Nanobody variants against a Stenotrophomonas TonB C-terminal domain-containing protein

The starting design is a nanobody that sits across helical and strand surfaces of its target, a TonB C-terminal domain-containing protein from an unclassified Stenotrophomonas. All structures and binding outcomes described here come from computation, not measurement.

Target sequence: MTSIGKWMLAGLIAGFSPVSMASTDLEAEYVAAIHSSVLANWIAPATLKPGSRCEVKVVQLPGGTIASATATADCEFDEAGKASIEAAVLRAQPLPYRGFESVFQRWMMLTFQVPSR

Starting design: QVQLAESGGGLVQPGGSLRLSCSASGGFFYNLSFGWYRQAPGKQRELVASISSYFGDKTNYADSVKGRFTISRDNVEKRVYLEMNNLKPEDTAVYYCNADDGDDEYWGQGTQVTVSS

Here is the predicted structure of the unmutated complex.
């Protein structure tokens, strides 16, 4: 990552608004935040086939600490790919939690995809 | 805990179309995979279509409906759909919504589809 983060960070994190969020909107925001956090930590091996997918069962504690991250039987990744996405979940801990307490899920089924090309 | 309610059944002429809807409440919708099953009088219940959890990016269809039926999910509205086109008399059955969270299965009460001239 370049030095861009040094002077771009000041404006992006301050925008929390606790007013007027419906629980359905908050659930979608929670799921997206978790998914994005894992993607940001994912170092995908070059061996992954374009268009492949992997489902990962993630078990966590309140606060976002990971208890387990396991690629399911439906995961299409090779062993290196499975290890890479499981490691990404671990590196992303603590998962987003503050502001999401009311929609917290102890376990989640997340899907990750390799772009087609 | 998870409660399913089907709607959209009815009487339709051969070649016609129907869209079944299944609303889900309780549980965490993103963790659920869904299926549509059907049962004609005197026959065994059969899987018609299924859709994976989270994105719903993996679908499966019975050979008898492939190309005519489409399953989809809406995670925001917490609904699953079965769009049925080019309906045939042999599609006449009670259609059931099924949800699976990896531990438990949940069933709706069913909706009747009748294809007759």
């Amino acid at each position: 990552m370049t030095s861009i983060g040094k002077w771009m960070l000041a404006g992006l994190i301050a925008g929390f608004s606790p007013v007027s969020m419906a629980s359905t909107d908050l659930e979608a925001e929670y799921v997206a935040a978790i998914h994005s956090s894992v993607l940001a930590n994912w170092i995908a091996p070059a061996t992954l086939k374009p268009g492949s997918r992997c489902e990962v069962k993630v078990v966590q504690l309140p606060g976002g600490t990971i208890a387990s991250a396991t690629a399911t039987a439906d995961c299409e990744f090779d062993e290196a790919g499975k290890a890479s996405i499981e490691a990404a979940v671990l590196r992303a801990q603590p998962l987003p939690y503050r502001g999401f307490e009311s929609v917290f899920q102890r376990w989640m089924m997340l899907t990750f995809q390799v772009p087609s090309r | 805990q998870v409660q399913l309610a089907e709607s959209g059944g009815g009487l339709v002429q051969p070649g016609g179309s129907l869209r079944l809807s299944c609303s889900a409440s309780g549980g965490f919708f993103y963790n659920l995979s869904f299926g549509w099953y059907r049962q004609a009088p005197g026959k065994q219940r059969e899987l018609v279509a299924s859709i994976s959890s989270y994105f719903g990016d993996k679908t499966n269809y019975a050979d008898s409906v492939k190309g005519r039926f489409t399953i989809s999910r809406d995670n925001v509205e917490k609904r699953v759909y079965l769009e049925m086109n080019n309906l045939k008399p042999e599609d006449t059955a009670v259609y059931y919504c099924n949800a699976d969270d990896g531990d438990d299965e949940y069933w709706g009460q069913g909706t009747q589809v009748t294809v007759s001239s």

Residues are numbered sequentially along each chain, without an antibody numbering scheme. In CDR1, binder F28 and Y30 rest against target V31 in a helix, while binder N31 hydrogen bonds to the strand backbone at target W107 and M109. In CDR2, binder Y54 and F55 bridge target H35 in the helix and T111 in the strand, and binder S53, D57 and K58 meet a polar patch of target R53, E55 and Q113. Binder D101 in CDR3 lies against target W107. From the framework, binder V76 touches target T24 and binder K78 forms a salt bridge with target E27.

Mutations are always in the binder. Each variant is built on and compared with the template, the best design up to that point, which is initially the starting design.

1. Y30D+S53Y changes a CDR1 tyrosine that rests on target V31 and a CDR2 serine that hydrogen bonds to target E55. The pair is predicted to be highly detrimental to binding. The variant has no reliable placement on the target. A charge beside a hydrophobic valine and a bulky ring in a serine's place are both plausible causes, and their effects cannot be separated.

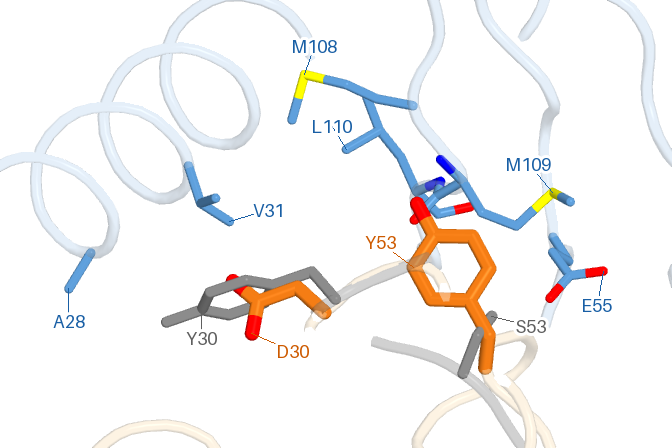
Y30D+S53Y laid onto the template's pose near target V31 and E55, with old side chains gray, new ones orange and target residues blue. In every panel, a dashed line is a polar contact in that particular model; the text counts only contacts that most of the models share.

2. N31F replaces the asparagine that bonds to the backbone of target W107 and M109 and nestles against W107 and M108. Predicted affinity is severely compromised. No dependable pose emerges. Phenylalanine cannot make the amide's hydrogen bonds, so it probably leaves the strand's backbone groups without a partner.

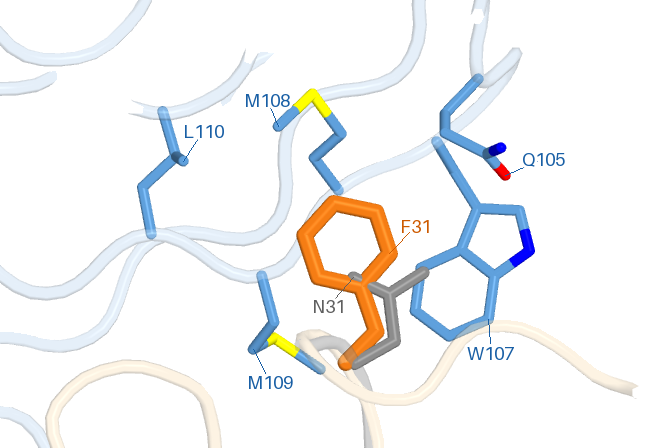
N31F laid onto the template's pose beside target W107, M108 and M109.

3. S52D+S53F alters neighboring CDR2 serines, the first grazing target R53 and the second bonding to target E55. Once the pair is introduced, the modelled interaction weakens greatly. The pose shifts, and binder D52 forms a salt bridge with target R53 but also sits near the like charge of target E55. Binder F53 lies against target E55 and M109 with no hydrogen bond. Repulsion and the lost bond may together outweigh the new salt bridge.

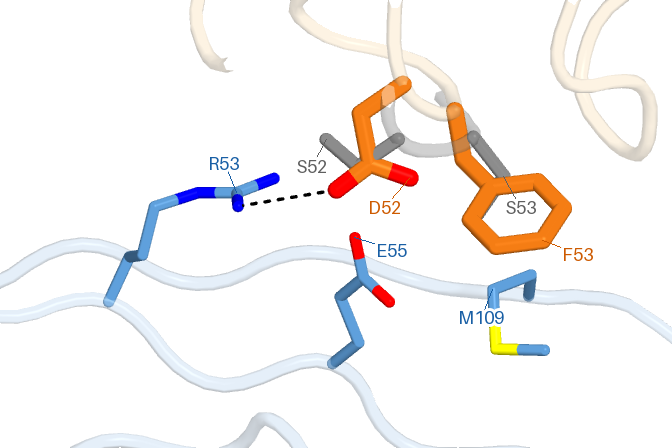
S52D+S53F with target R53, E55 and M109.

4. F28W+Y54R changes two aromatics: binder F28 contacts target E27, V31, Q105 and M108, and binder Y54 contacts target V31, H35, L110 and T111. Set against the template, the variant's predicted affinity comes out behind. Binder W28 keeps most of the old packing and hydrogen bonds to target E27, whereas binder R54 reaches only target M109. The lost packing at position 54 is the likelier cost.

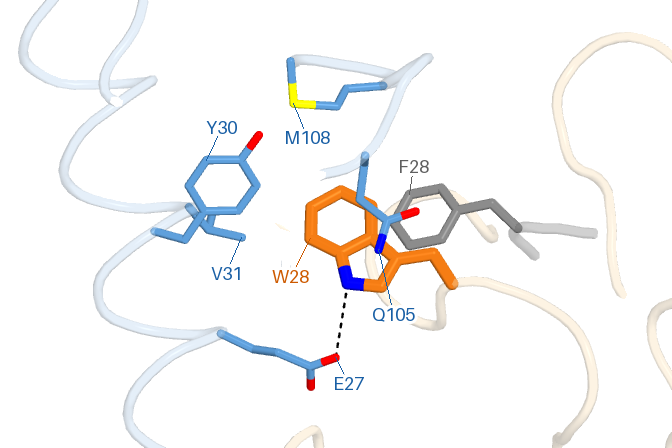
F28W with target E27, V31, Q105 and M108.

5. D101R reverses the charge of the CDR3 residue lying against target W107. Modelling suggests that the binder loses much of its affinity. The arginine still contacts target W107. Elsewhere, binder Y30 picks up target A28, and binder K58 comes close to the like charge of target R53. That repulsion may contribute, but the contacts at position 101 do not explain the loss.

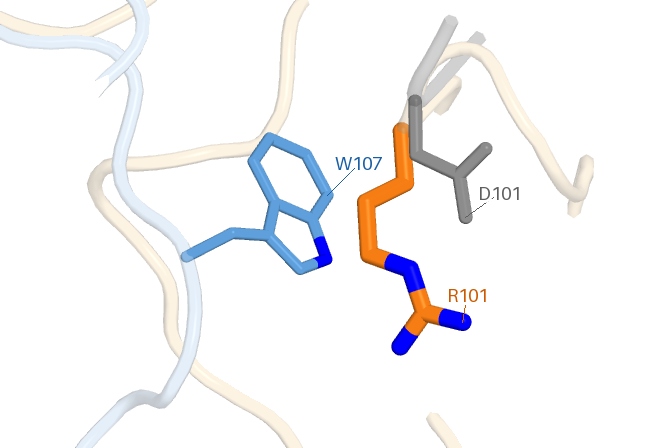
D101R beside target W107.

6. N31L puts leucine in place of the asparagine bonded to the target backbone at W107 and M109. With it in place, predicted binding is far weaker than for the template. The binder finds no convincing pose. Leucine is close to asparagine in size and shape, which points to the missing polar amide more than to crowding.

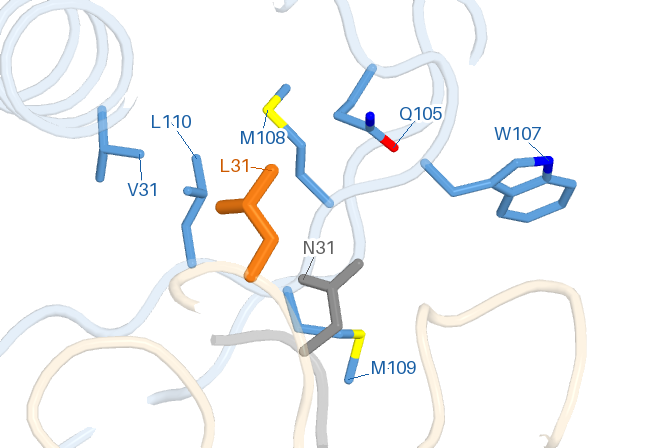
N31L with target W107, M108 and M109.

7. F28I+D57R changes the CDR1 ring that spans target E27, V31, Q105 and M108, along with the CDR2 aspartate that pairs with target R53 and hydrogen bonds to target Q113. The combination is predicted to be very harmful to binding. Its placement is too uncertain to yield contacts. Arginine would face the like charge of target R53, and isoleucine offers less surface than the ring, so either could be responsible.

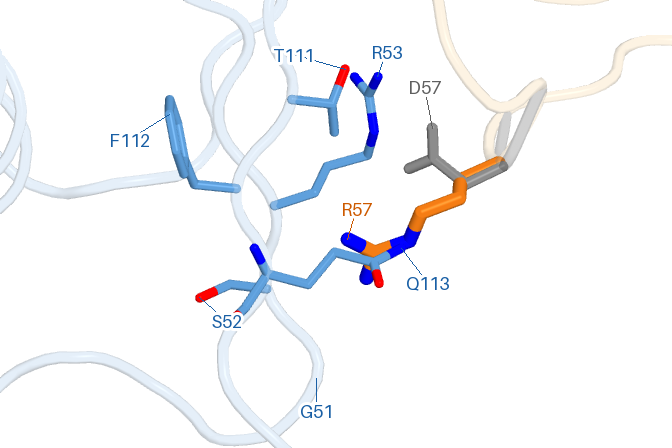
D57R laid onto the template's pose near target R53, T111 and Q113.

8. Y54R, this time alone, replaces the tyrosine lying among target V31, H35, L110 and T111. Expected affinity is sharply reduced. The arginine touches only target T111. Binder K58 leaves target R53, while binder Y30 gains target E27 and A28. A flexible, charged chain seems a poor substitute for a ring in this partly hydrophobic site. The milder loss in variant 4 hints that F28W compensates in that setting.

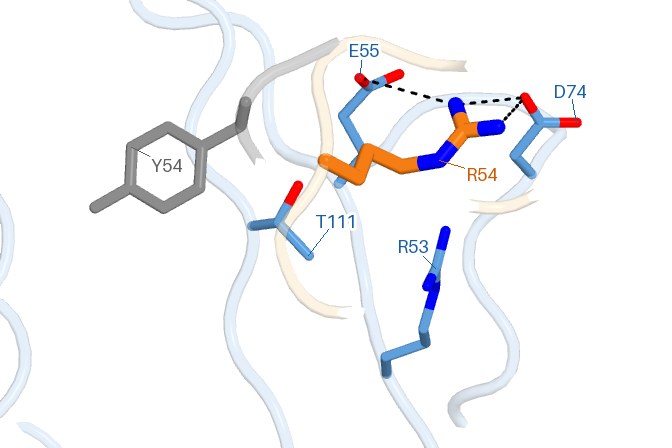
Y54R with the old binder laid onto the new pose, near target R53, E55 and T111.

9. Y30L exchanges the CDR1 ring resting on target V31 for an aliphatic side chain. Once it is introduced, the predicted interaction weakens drastically. No trustworthy pose remains. Hydrophobic character alone appears insufficient here, and the tyrosine's reach or flat shape may support the loop against the helix.

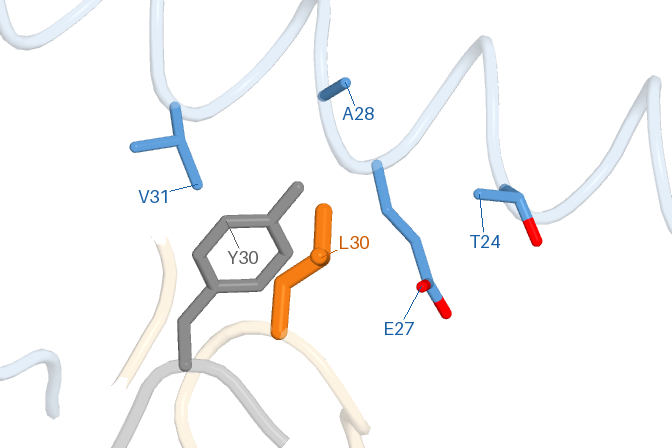
Y30L with target T24, E27, A28 and V31.

10. F55L replaces the CDR2 phenylalanine that contacts target H35 and T111. Set against the template, its predicted affinity comes out ahead. Leucine keeps target T111, gives up H35 and gains Q113, and binder D57 now also fits against target Q113. The smaller side chain may let the loop settle more closely along the strand. F55L is carried forward as the new template.

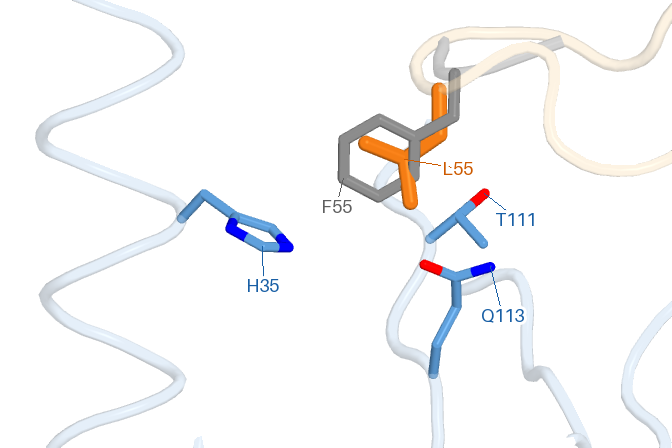
F55L with target H35, T111 and Q113.

11. N31V puts a small branched side chain at the position that bonds to the backbone of target W107 and M109. Modelling suggests a large loss of affinity. The complex has no well-defined pose. Like phenylalanine and leucine, valine has no side-chain donor or acceptor, so a smaller size apparently does not make up for the amide.

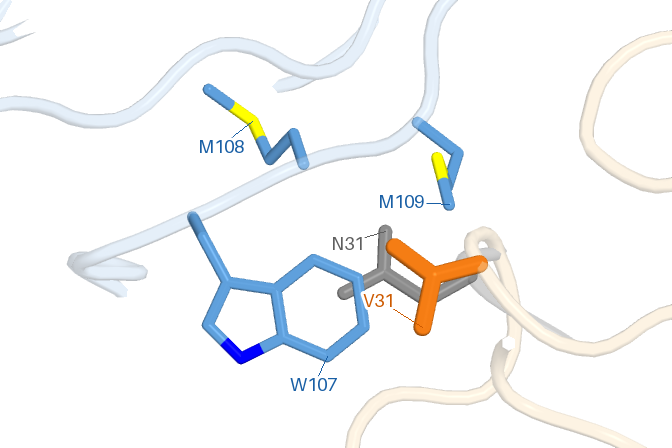
N31V laid onto the template's pose beside target W107, M108 and M109.

12. S53Y+Y54W enlarges both the serine bonded to target E55 and the tyrosine contacting target V31, H35, L110 and T111. With the pair in place, predicted binding is weaker than for the template. Binder Y53 lies against target E55 and M109 without the hydrogen bond, and binder W54 keeps only target V31 and H35. Binder Y30 gains target E27 and A28, but binder L55 and D57 lose packing or bonding to target Q113, and D57 no longer lies snug against target R53. The combined bulk may lift CDR2 off the strands.

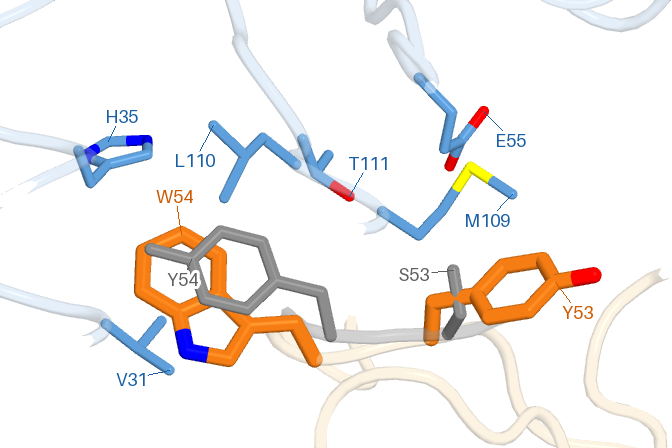
S53Y+Y54W with target V31, H35, E55, M109, L110 and T111.

13. D57S shortens and neutralizes the aspartate that forms a salt bridge with target R53 and a hydrogen bond with target Q113. The mutation is predicted to be detrimental to binding. Serine hydrogen bonds to target R53, but the salt bridge is gone, and neither it nor binder L55 reaches target Q113. The carboxylate's charge and reach probably help hold this end of the loop.

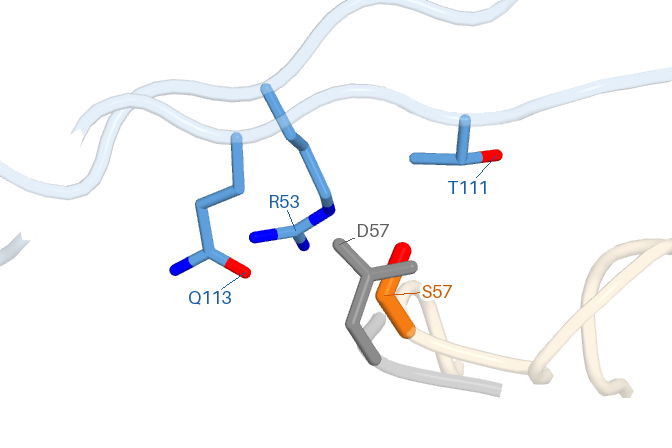
D57S with target R53, T111 and Q113.

14. N31L, now on the F55L template, again removes the amide that bonds to the backbone of target W107 and M109. Predicted affinity is heavily compromised. As in variant 6, the placement is unreliable, so the change in CDR2 does not appear to relieve the dependence on binder N31.

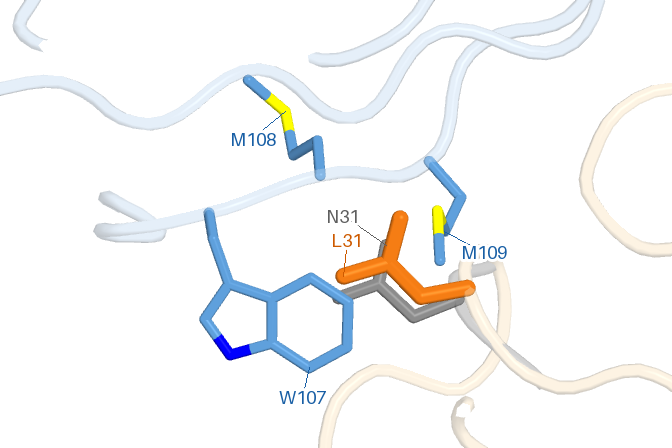
N31L laid onto the template's pose near target W107, M108 and M109.

15. S53N+D57I changes the serine bonded to target E55 and the aspartate that engages target R53 and Q113. Once both are introduced, the modelled interaction weakens greatly. Binder N53 hydrogen bonds to target E55, T111 and the M109 backbone. Binder I57 rests against target R53 and T111 with no salt bridge, binder L55 loses target T111 and Q113, and binder Y30 gains target E27 and A28. The extra hydrogen bonds do not rescue the variant. Variant 13 makes the lost carboxylate a suspect, though S53N may also contribute.

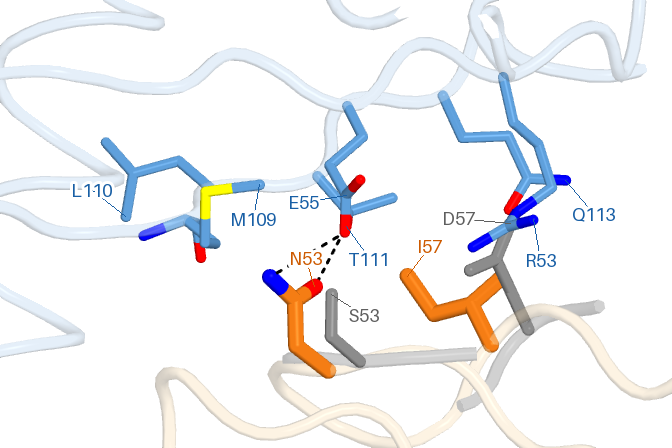
S53N+D57I with target R53, E55, M109, T111 and Q113.

16. F28M+Y30P replaces both CDR1 rings that touch target V31, of which binder F28 also reaches target E27, Q105 and M108. Set against the template, the variant's predicted affinity comes out far behind. No credible pose is found. The loop loses its aromatic surface and proline restricts its backbone, but the share of each mutation is unknown.

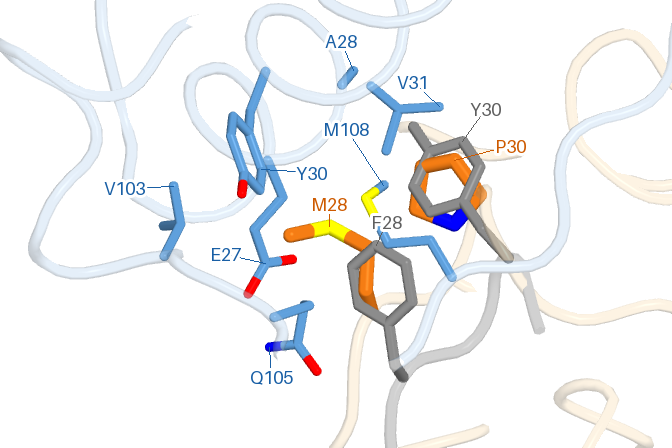
F28M+Y30P with target E27, A28, V31, Q105 and M108.

17. Y54H+D101Y changes the tyrosine lying among target V31, H35, L110 and T111 and the aspartate beside target W107. Modelling suggests that the binder gains affinity. Binder H54 still fits against target V31, H35 and L110 and adds a hydrogen bond to the backbone of target T111. Binder Y101 stays against target W107. A compact polar ring may suit the site between helix and strand, and an aromatic may suit the tryptophan, but neither mutation is tested alone. Both join F55L in the template.

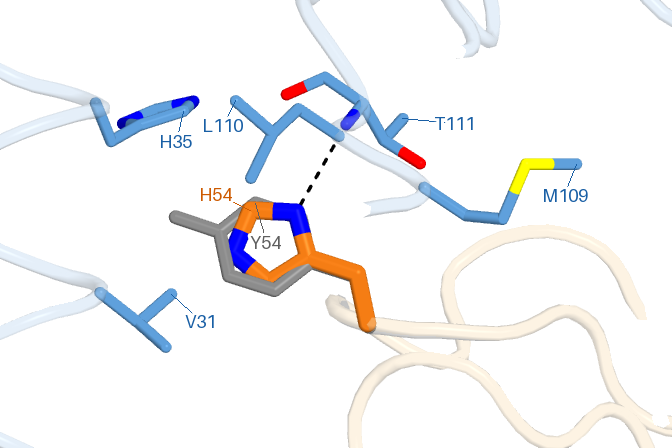
Y54H with target V31, H35, L110 and T111.

18. F28L+N31Y alters the ring that now contacts target E27, V31 and Q105 and the asparagine bonded to the target's strand backbone. With these in place, predicted binding is much weaker than for the template. The binder has no dependable placement. This matches the other replacements of binder N31, so little can be concluded about F28L.

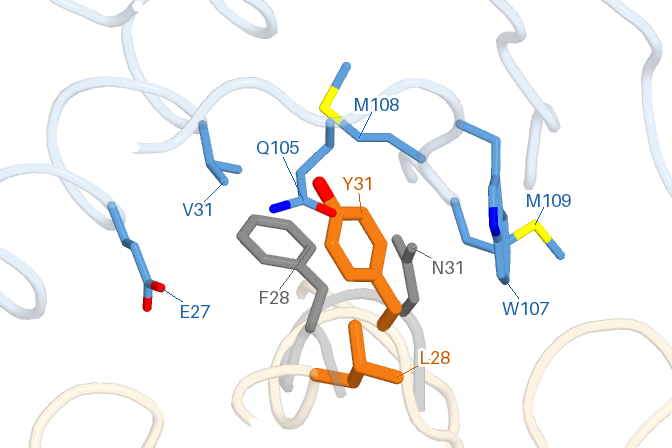
F28L+N31Y laid onto the template's pose near target E27, V31, W107 and M109.

19. S52Y enlarges a CDR2 serine that, in this template, hydrogen bonds to target R53. The mutation is predicted to be strongly detrimental to binding. The tyrosine only brushes target E55. Binder S53 loses its bond to target E55, binder N31 loses target M108, and binder H54 loses target V31 while leaning onto T111. Binder F28 gains contact with target Y30. The ring probably displaces its neighbors while adding little of its own.

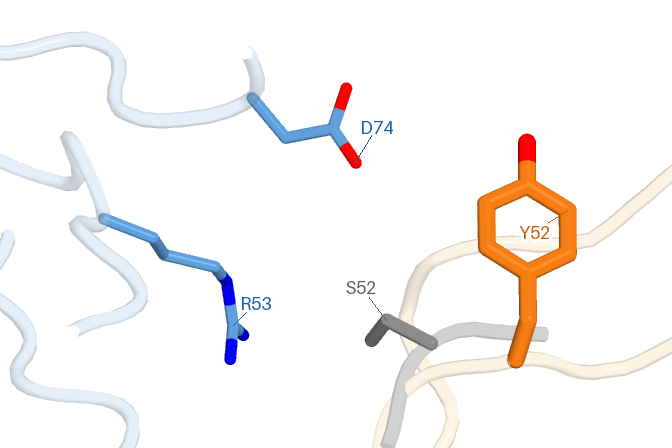
S52Y with target R53 and D74.

The best design overall is variant 17, which carries Y54H+F55L+D101Y relative to the start. It is predicted to bind far better than the starting design, and its interface is modelled with confidence.

Final design: QVQLAESGGGLVQPGGSLRLSCSASGGFFYNLSFGWYRQAPGKQRELVASISSHLGDKTNYADSVKGRFTISRDNVEKRVYLEMNNLKPEDTAVYYCNADYGDDEYWGQGTQVTVSS

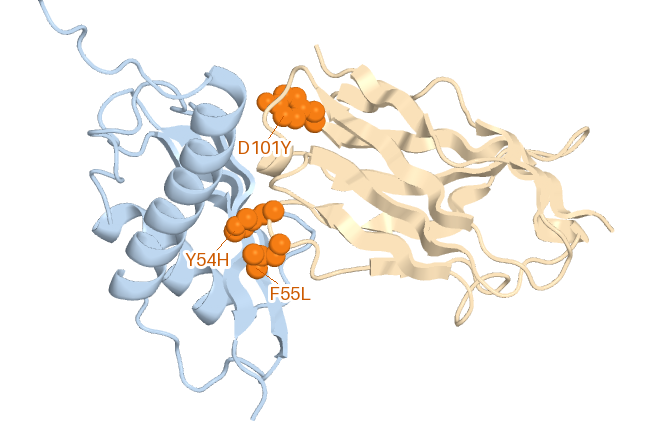
The whole final complex, with the target pale blue, the binder pale orange and side chains that differ from the start as orange spheres.

Against this target, the predictions favor a binder that hydrogen bonds to the strand backbone while covering the adjacent helix. The clearest preference is for asparagine at binder position 31, facing target W107 and M109, since every replacement tried leaves no reliable pose. Near target E27 and V31, the predictions favor keeping aromatics at binder positions 28 and 30, although only position 30 is tested alone.

In CDR2, the favored arrangement has small polar serines at binder positions 52 and 53, bonding to target R53 and E55, and an aspartate at 57 for target R53 and Q113. Binder position 54 suits a modest ring against target V31, H35 and L110, and position 55 does better with leucine than phenylalanine along target T111 and Q113. Histidine at binder 54 and tyrosine at binder 101, beside target W107, are supported only as a pair. The final model also has salt bridges from binder K58 to target D74 and from binder K78 to target E27, and binder V76 against target T24, none of which is probed by mutation.

The predictions argue against nonpolar replacements at binder position 31, bulky rings at 52 or 53, loss of the negative charge at 57, and arginine at 54 or 101. They also warn against judging a mutation by its new contacts alone, because several variants gain a salt bridge or hydrogen bond and still fall behind.